Biochemist: This site poses a mixed problem. Our target, the biotin carboxyl carrier protein of acetyl-CoA carboxylase from Lactobacillaceae, offers greasy residues (L9, F13, L18, M21, V23) among charged ones (E5, K8, K12, D25), a strand from T19 to S24 whose backbone can still pair, and a second nonpolar area around V85, I87 and M118. A binder must cover the grease without stranding the charges. Everything we discuss is computed: models generated the interfaces, and the effects on binding were predicted by scoring them, not measured.

Target sequence: MLENEIEKLLDKFDHSSLTEMKVSDSGASVYFSKQKNASYHETPSVNSSTPDVQVNQKPSSKPKEPKPSVKINSAQGSKVKAPMVGIVYFAPDPHKPEFKKIGDHVDKGETICVIEAMKINNEIKSPVSGTISKRLVKNGSMVQYHQPIFDIKED

Starting binder, our first baseline: SMYYLVLFRIRRKEMIRVILEILDELERNVRGKAMEVIPVSEEYMVGMILFEREENLERMMRILRERGFEIVYGPIPAN

The starting binder lays helix 1 over the greasy face and pairs its strand 2 with the target's strand. Take V37I/A78I first. V37 sits in strand 2 over the target's V23, and A78 is in the tail near I120. Does it strengthen binding to the target?

Structural biologist: No, binding is predicted to get weaker, so the baseline stands. I37 keeps V37's backbone pairing with K22 and S24 and its contact with V23. I78 loses even the slight touch on I120, and the binder's I19 comes off V23. Perhaps the added bulk simply finds no new surface to cover.

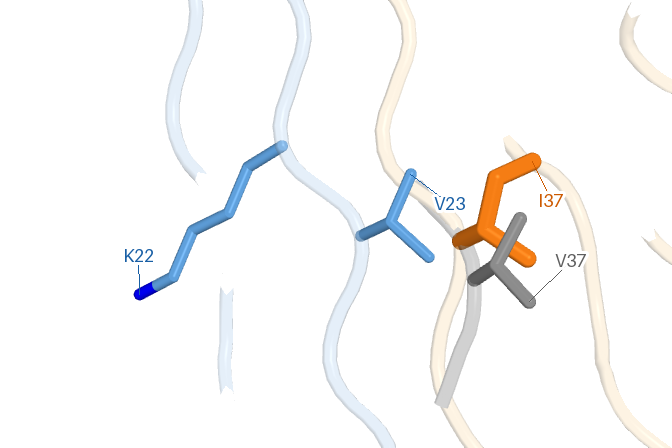
Close-up of V37I with the target's K22 and V23; the old side chain is gray, the new one orange and the target's residues blue. In every panel, a dashed line is a polar contact in that particular model; the discussion ignores those that don't recur across predictions.

Biochemist: Next is G32H/K33Q/V40S, at the turn into strand 2 and the loop after it. Does it compromise binding relative to the baseline?

Structural biologist: Yes, and by a large margin in the predictions; the baseline is unchanged. G32's backbone hydrogen bond to the target's S17 disappears. Q33 gains a side-chain hydrogen bond to S17 and reaches L18, but keeps backbone pairing only with T19, not E20. S40 still just grazes Q144. Nearby, E27 leaves H15 and R31 leaves S17. The lost backbone bonds probably matter, though the round can't say which substitution costs most.

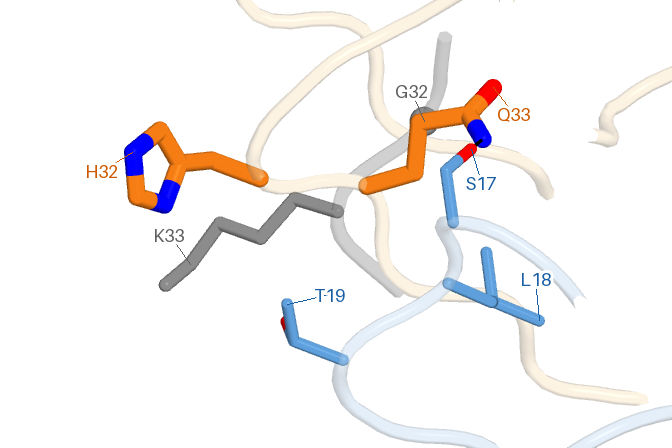
Close-up of K33Q and G32H with the target's S17, L18 and T19.

Biochemist: Now L23M/P39Y/M48N. L23 is in helix 1 among K12, F13, L18 and M21, P39 ends strand 2 beside D25, and M48 lies in strand 3 near V85 and M118. Is this variant going to bind the target worse?

Structural biologist: Yes, worse, by prediction, and it is not carried forward. M23 gives up L18. Y39 gains backbone pairing with S24 and contact with S26, while N48 is left with faint touches on A117 and M118. The binder's L26 also loses both backbone hydrogen bonds to S17. One plausible factor is N48, a polar side chain beside nonpolar M118.

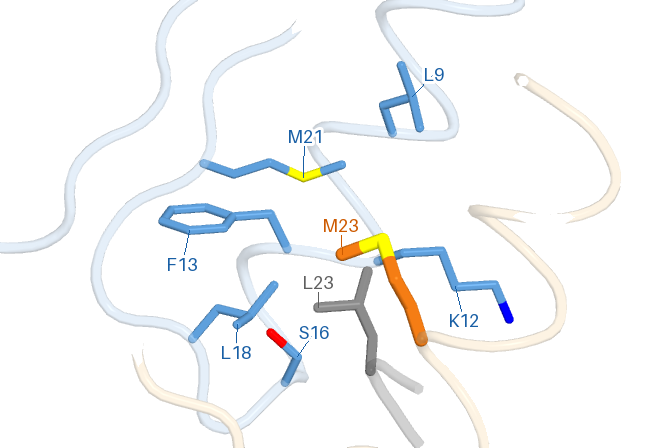
Close-up of L23M with the target's L9, K12, F13, S16, L18 and M21.

Biochemist: I16D/V37M returns to strand 2 and adds I16, a helix 1 residue resting on the target's M1 and E5. Is it a weaker or stronger partner?

Structural biologist: Weaker, it appears from the modelled complex, so the baseline holds. M37 keeps everything V37 had. D16 loses M1 and places a negative charge close to E5, also negative, and that repulsion is a likely cost. The pose shifts as well: the binder's L20 leaves L9 and M45 leaves D25.

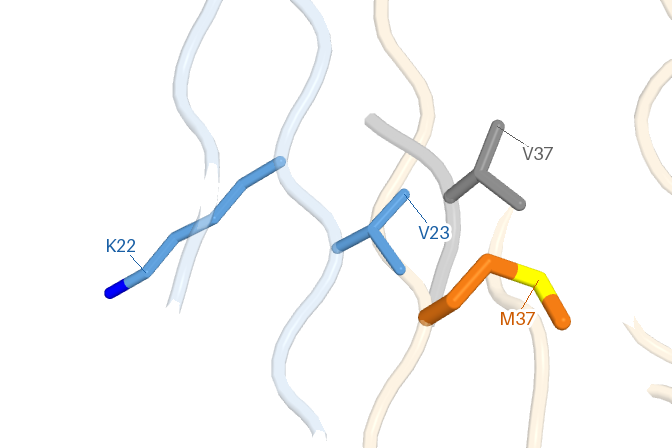
Close-up of V37M with the target's K22 and V23.

Biochemist: Consider P39S/V46T/V72L. V46 has no steady contact in strand 3, while V72, in strand 4, lies against the target's Y145. Is affinity likely to be gained or lost?

Structural biologist: Likely lost, on the predictions, and the baseline remains. S39 actually adds contacts, pairing with S24 through its backbone and bonding to the backbone of S26 through its side chain. T46 reaches I87, and the binder's M48 reaches M118. But L72 loses Y145, I19 loses V23 and I38 loses V85. The lost nonpolar cover may outweigh the new polar bonds.

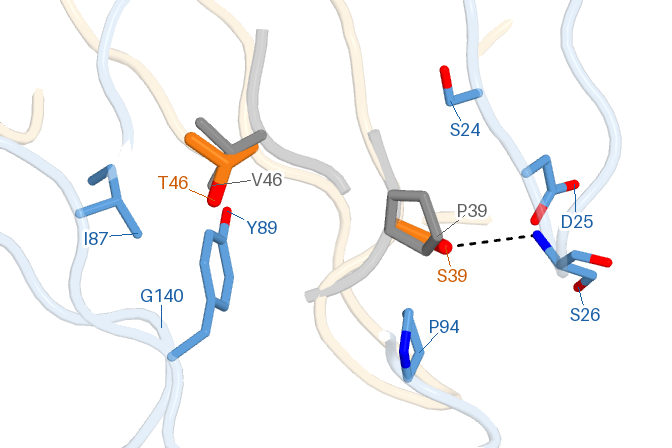
Close-up of P39S and V46T, the old binder laid onto the new pose, with the target's S24, D25, S26, I87, Y89, P94 and G140.

Biochemist: I16V/L26R is next. L26 faces the target's L18 from helix 1 and has backbone hydrogen bonds to S17. Does this pair strengthen binding?

Structural biologist: No, the predicted binding gets weaker, and the baseline stays put. V16 holds M1 and E5 and adds L9. R26, however, loses L18 and both bonds to S17. E25 picks up a hydrogen bond to S17, while E27 drops H15. A charged arginine is probably a poor match for greasy L18.

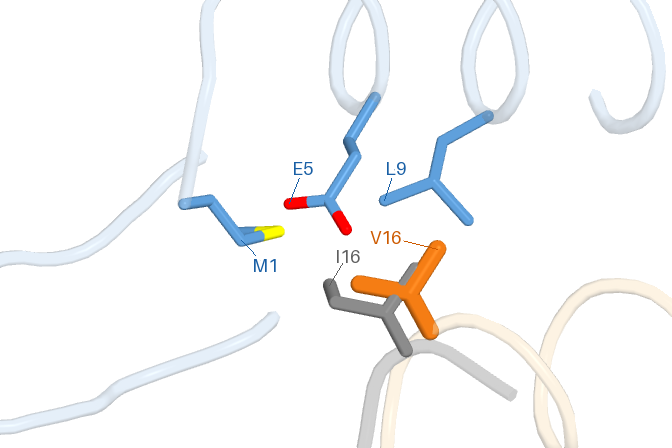
Close-up of I16V with the target's M1, E5 and L9.

Biochemist: Now L20A/L26M/V72F. L20 spans the target's K8, L9 and K12 from helix 1. Does this variant compromise binding relative to the baseline?

Structural biologist: No, it's a predicted improvement, and all three substitutions enter the new baseline. A20 keeps only K12. M26 still covers L18 and pairs with S17, with one backbone bond fewer. F72 swaps Y145 for M142, V143 and Q144. The pose shifts, bringing the binder's L5 onto V85 and M118 and L7 onto V85, though I38 leaves V85. The broad aromatic ring at 72 may help by covering more nonpolar surface, but the three changes can't be separated.

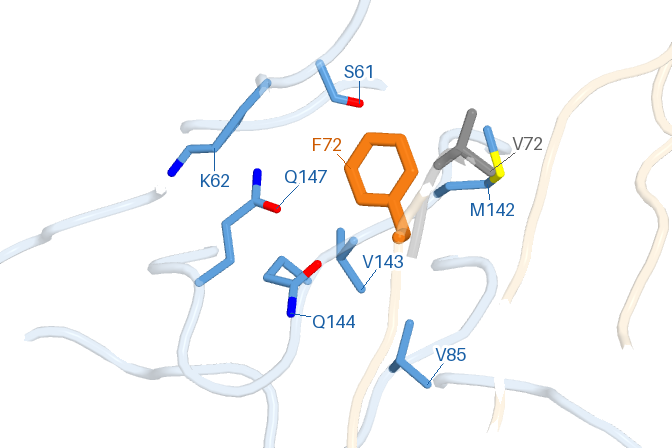
Close-up of V72F, the old binder laid onto the new pose, with the target's S61, K62, V85, M142, V143, Q144 and Q147.

Biochemist: On that baseline comes I16V/E42P/M45V. I16 now also reaches the target's L9, E42 sits in a loop without steady contact, and M45 rests on D25 from strand 3. Is it going to bind worse?

Structural biologist: No, about equally, the model suggests, so nothing is carried forward. V16 keeps M1, E5 and L9, P42 still contacts nothing, and V45 lets go of D25. Valine is presumably greasy enough for position 16, and M45's contact with D25 seems to contribute little.

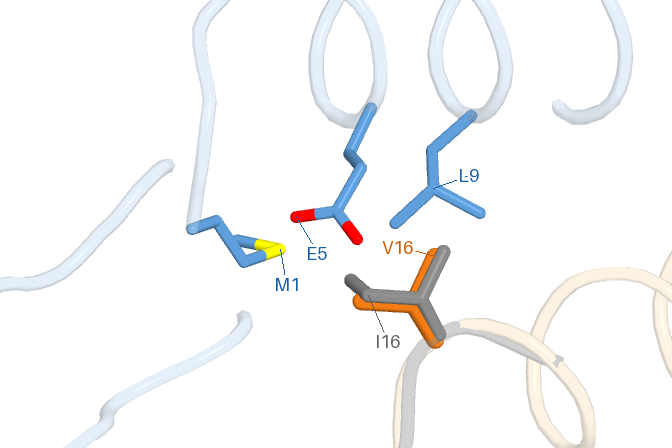
Close-up of I16V with the target's M1, E5 and L9.

Biochemist: What of R9Q/M35D? R9 is in strand 1, near the target's M142; M35 sits mid-strand 2 against L18 and M21. Weaker or stronger partner?

Structural biologist: Much weaker, it appears from the predictions, and the baseline holds. Q9 settles on M142. D35 keeps its neighbors and its backbone pairing with E20 and K22, but now sets a negative charge against two greasy residues, a likely penalty. The pose moves too, and M26 and K33 lose backbone pairing with S17 and T19.

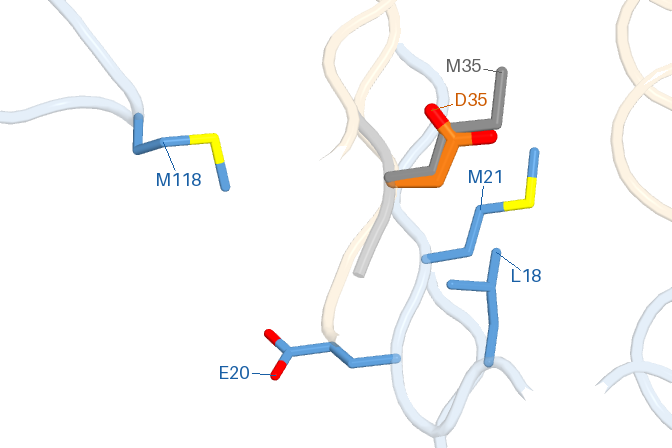
Close-up of M35D with the target's L18, E20, M21 and M118.

Biochemist: R12Q/E36M touches a salt bridge, since R12 in helix 1 pairs with the target's D25 and bonds to S26. E36, in strand 2, rests on M118. Gain or loss of affinity?

Structural biologist: Likely neither; predicted affinity holds, and so does the baseline. Q12 loses the salt bridge and only brushes S26. M36 keeps M118 and adds K22, while the binder's M48 gains I87. The extra nonpolar contact may offset the missing salt bridge.

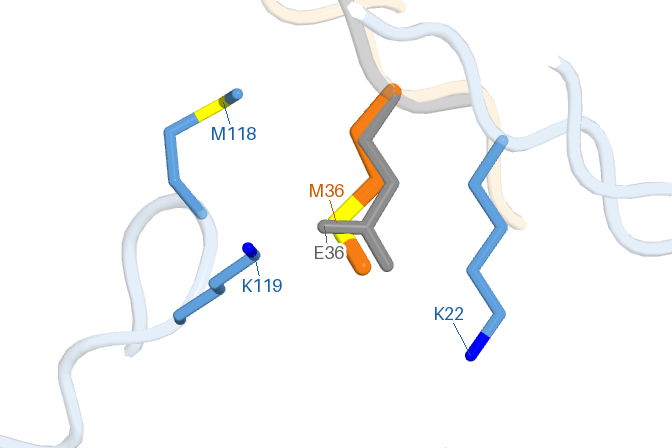
Close-up of E36M with the target's K22, M118 and K119.

Biochemist: M26L/I38V puts leucine back at 26 and trims I38, a strand 2 residue over the target's I87. Does it strengthen binding?

Structural biologist: Yes, it is predicted to strengthen binding, and both substitutions join the baseline. L26 stays on L18 and regains a second backbone hydrogen bond to S17; V30 adds another. V38 only skims I87, but M48 moves onto it. There are losses too: I19 from M21, L23 from L18. Firmer backbone bonding at S17 is a reasonable explanation, not a proven one.

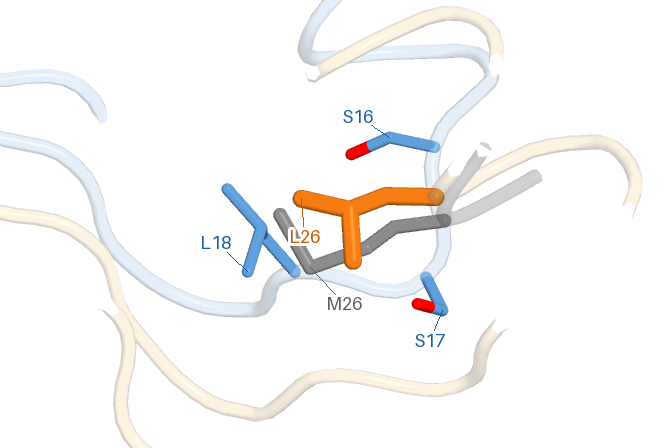
Close-up of M26L with the target's S16, S17 and L18.

Biochemist: M45K/F72V offers the target's D25 a positive charge and shrinks the ring at 72. Does it compromise binding?

Structural biologist: Yes, severely, by prediction; the baseline stays. K45 forms a salt bridge with D25 and bonds to the backbone of S24. V72 gives up M142, V143 and Q144 for Y145. The pose shifts, and L5 and L7 slide from V85 to M84. The smaller valine probably covers too little, and the new salt bridge doesn't make up for it.

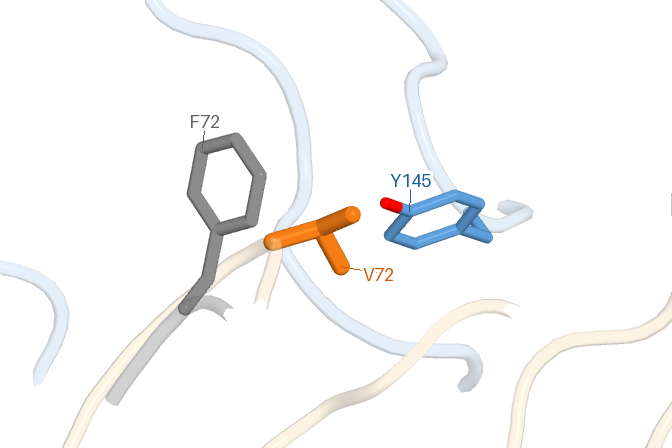
Close-up of F72V, the old binder laid onto the new pose, with the target's Y145.

Biochemist: E27R/M45N reverses a charge in helix 1, where E27 lies along the target's H15. Will it bind worse?

Structural biologist: No, about equally as modelled, and the baseline is kept. R27 still lies on H15, N45 only grazes D25, R12 adds a bond to S26 and M15 reaches D25. Position 27 seems to accept a long side chain of either charge.

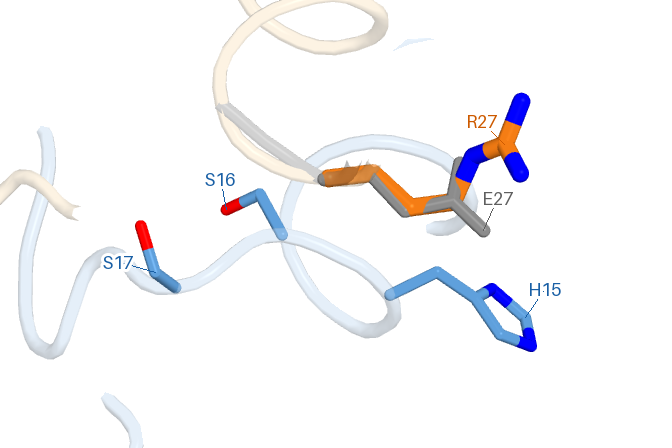
Close-up of E27R with the target's H15, S16 and S17.

Biochemist: With L7F/I16S, the strand 1 residue L7, set against the target's V85, G86 and M142, grows, while I16 becomes polar. Weaker or stronger?

Structural biologist: Far weaker, it appears in the predictions, so the baseline survives. F7 keeps its contacts and adds I87 and A117. S16 bonds to E5 but abandons M1 and L9; M15 also leaves V23, and M48 leaves I87. Losing greasy cover at 16 is a plausible cause, though F7 could be at fault too.

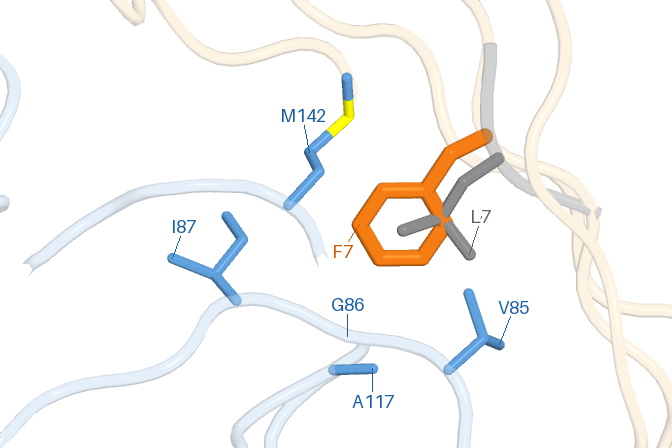
Close-up of L7F with the target's V85, G86, I87, A117 and M142.

Biochemist: A20L/M45K/F72V repeats an earlier pair and restores leucine at 20. Gain or loss?

Structural biologist: Likely a large loss of affinity, by prediction, and the baseline stands. L20 recovers K8 and L9, and K45 again bridges to D25. V72 again swaps its three contacts for Y145, this time with a backbone hydrogen bond. L5 loses V85, and L7 loses G86 and M142. Leucine at 20 evidently doesn't rescue the pair, perhaps because the cover at 72 is still missing.

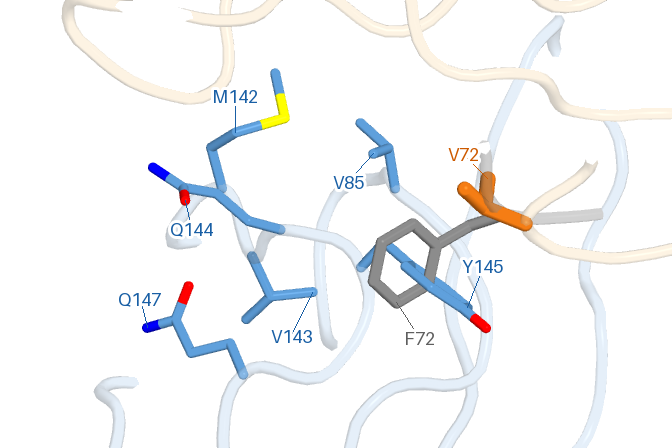
Close-up of F72V with the target's V85, M142, V143, Q144, Y145 and Q147.

Biochemist: E36L/N79F adds nonpolar bulk in strand 2 and at the last residue, N79, which grazes the target's E42 and P44. Does it strengthen binding?

Structural biologist: No, predicted binding stays about the same, as does the baseline. L36 keeps M118 and adds K22; F79 covers M118, K119 and I120. The contacts alone don't explain why so much extra cover brings no gain.

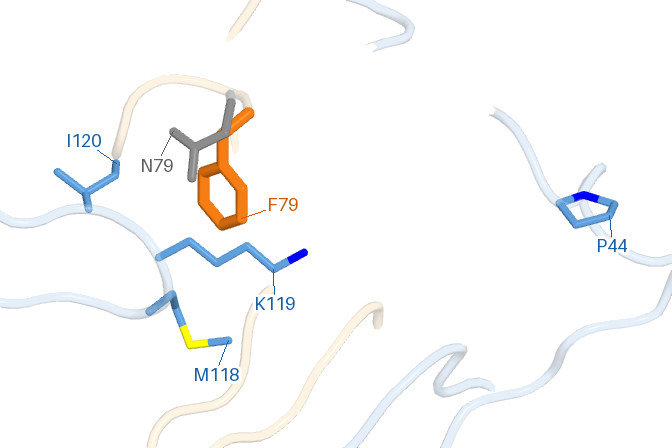
Close-up of N79F with the target's P44, M118, K119 and I120.

Biochemist: L5I/D24E/V38A makes three small changes, including one at D24, which forms a salt bridge with the target's K12. Does it compromise binding?

Structural biologist: Yes, the predictions say it does, and the baseline is unchanged. E24 keeps the salt bridge. I5 holds M118 but loses V85, A38 loses its touch on I87, and V40 and M48 leave I87 too. Thinner nonpolar cover there is the likely weakness.

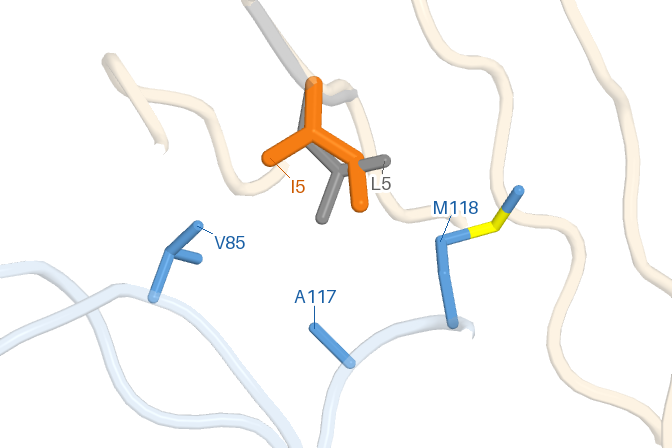
Close-up of L5I, the old binder laid onto the new pose, with the target's V85, A117 and M118.

Biochemist: P39S/F72L tries serine again beside the target's S24 and D25, with leucine at 72. Will it bind worse?

Structural biologist: Yes, far worse, on the predictions, and the baseline remains. S39 gains backbone pairing with S24 and a side-chain bond to the backbone of S26, but leaves D25. L72 moves to Y145, losing M142, V143 and Q144. The pose shifts, and L5 drops V85 and M118. Leucine, greasy but without the flat ring, apparently can't replace phenylalanine.

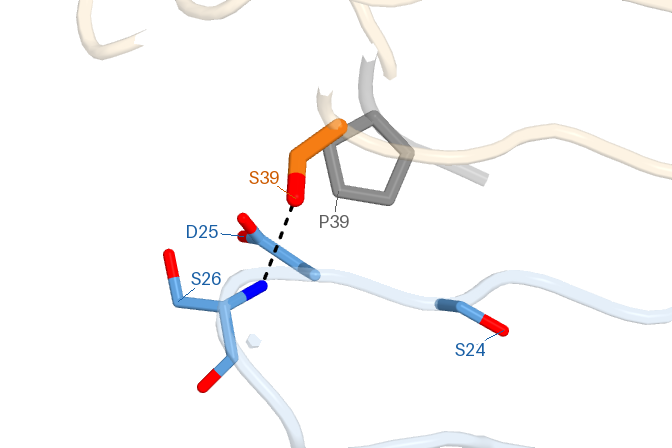
Close-up of P39S with the target's S24, D25 and S26.

Biochemist: Then M48W/Y73I. M48 covers the target's I87, A117 and M118, and Y73 skims V85 from strand 4. Weaker or stronger partner?

Structural biologist: Far weaker, it appears from the predictions, and the baseline is kept. W48 loses A117 but holds I87 and M118; I73 makes only faint touches. R12 and E36 even gain contacts. The listed contacts don't account for so large a drop, though a rigid, bulky tryptophan may fit less well than flexible methionine.

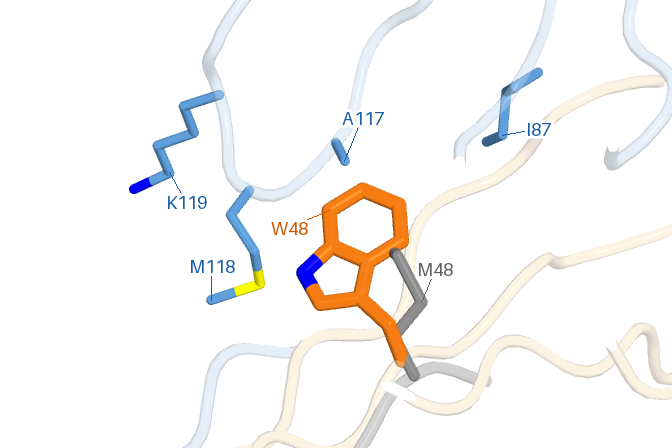
Close-up of M48W with the target's I87, A117, M118 and K119.

Biochemist: So which design finishes as the overall best?

Structural biologist: The one set by M26L/I38V. It differs from the starting binder by L20A, I38V and V72F, and is predicted to bind far better.

Final binder: SMYYLVLFRIRRKEMIRVIAEILDELERNVRGKAMEVVPVSEEYMVGMILFEREENLERMMRILRERGFEIFYGPIPAN

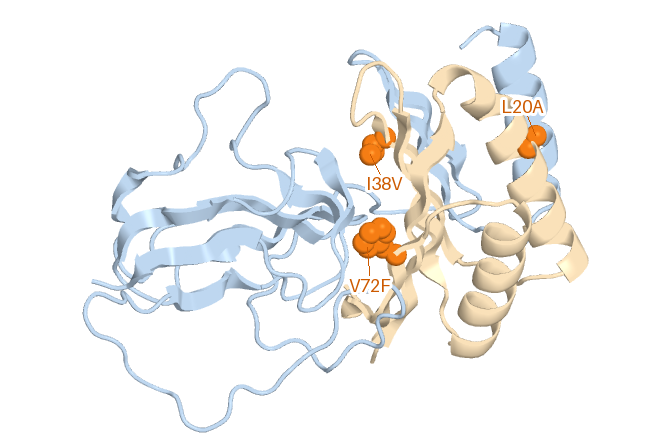
The whole final complex, target pale blue and binder pale orange, with the side chains that differ from the start as orange spheres.

Biochemist: What, then, does this target want from a binder?

Structural biologist: The predictions favor greasy side chains where the target is greasy: leucine at 26 over L18, methionine at 35 over L18 and M21, isoleucine or valine at 16 over M1 and L9. Charged or polar replacements there all fall in losing rounds. They also favor phenylalanine at 72 over M142 and V143; every round that puts valine or leucine there does far worse, though always with other changes alongside. L5, L7 and M48 should keep covering V85, I87 and M118, and bigger isn't safer, since L7F and M48W both sit in poor rounds. Strand 2 should keep its backbone pairing from T19 to S24, and the turn before it its bonds to S17.

Biochemist: And the charged residues?

Structural biologist: They look secondary. Losing R12's salt bridge to D25 is tolerated alongside E36M, and adding one through M45K doesn't rescue the loss of F72. Positions 27, 36 and 45 accept several side chains. What to avoid is a negative charge near E5 or against L18 and M21, and trading nonpolar cover for a few polar bonds.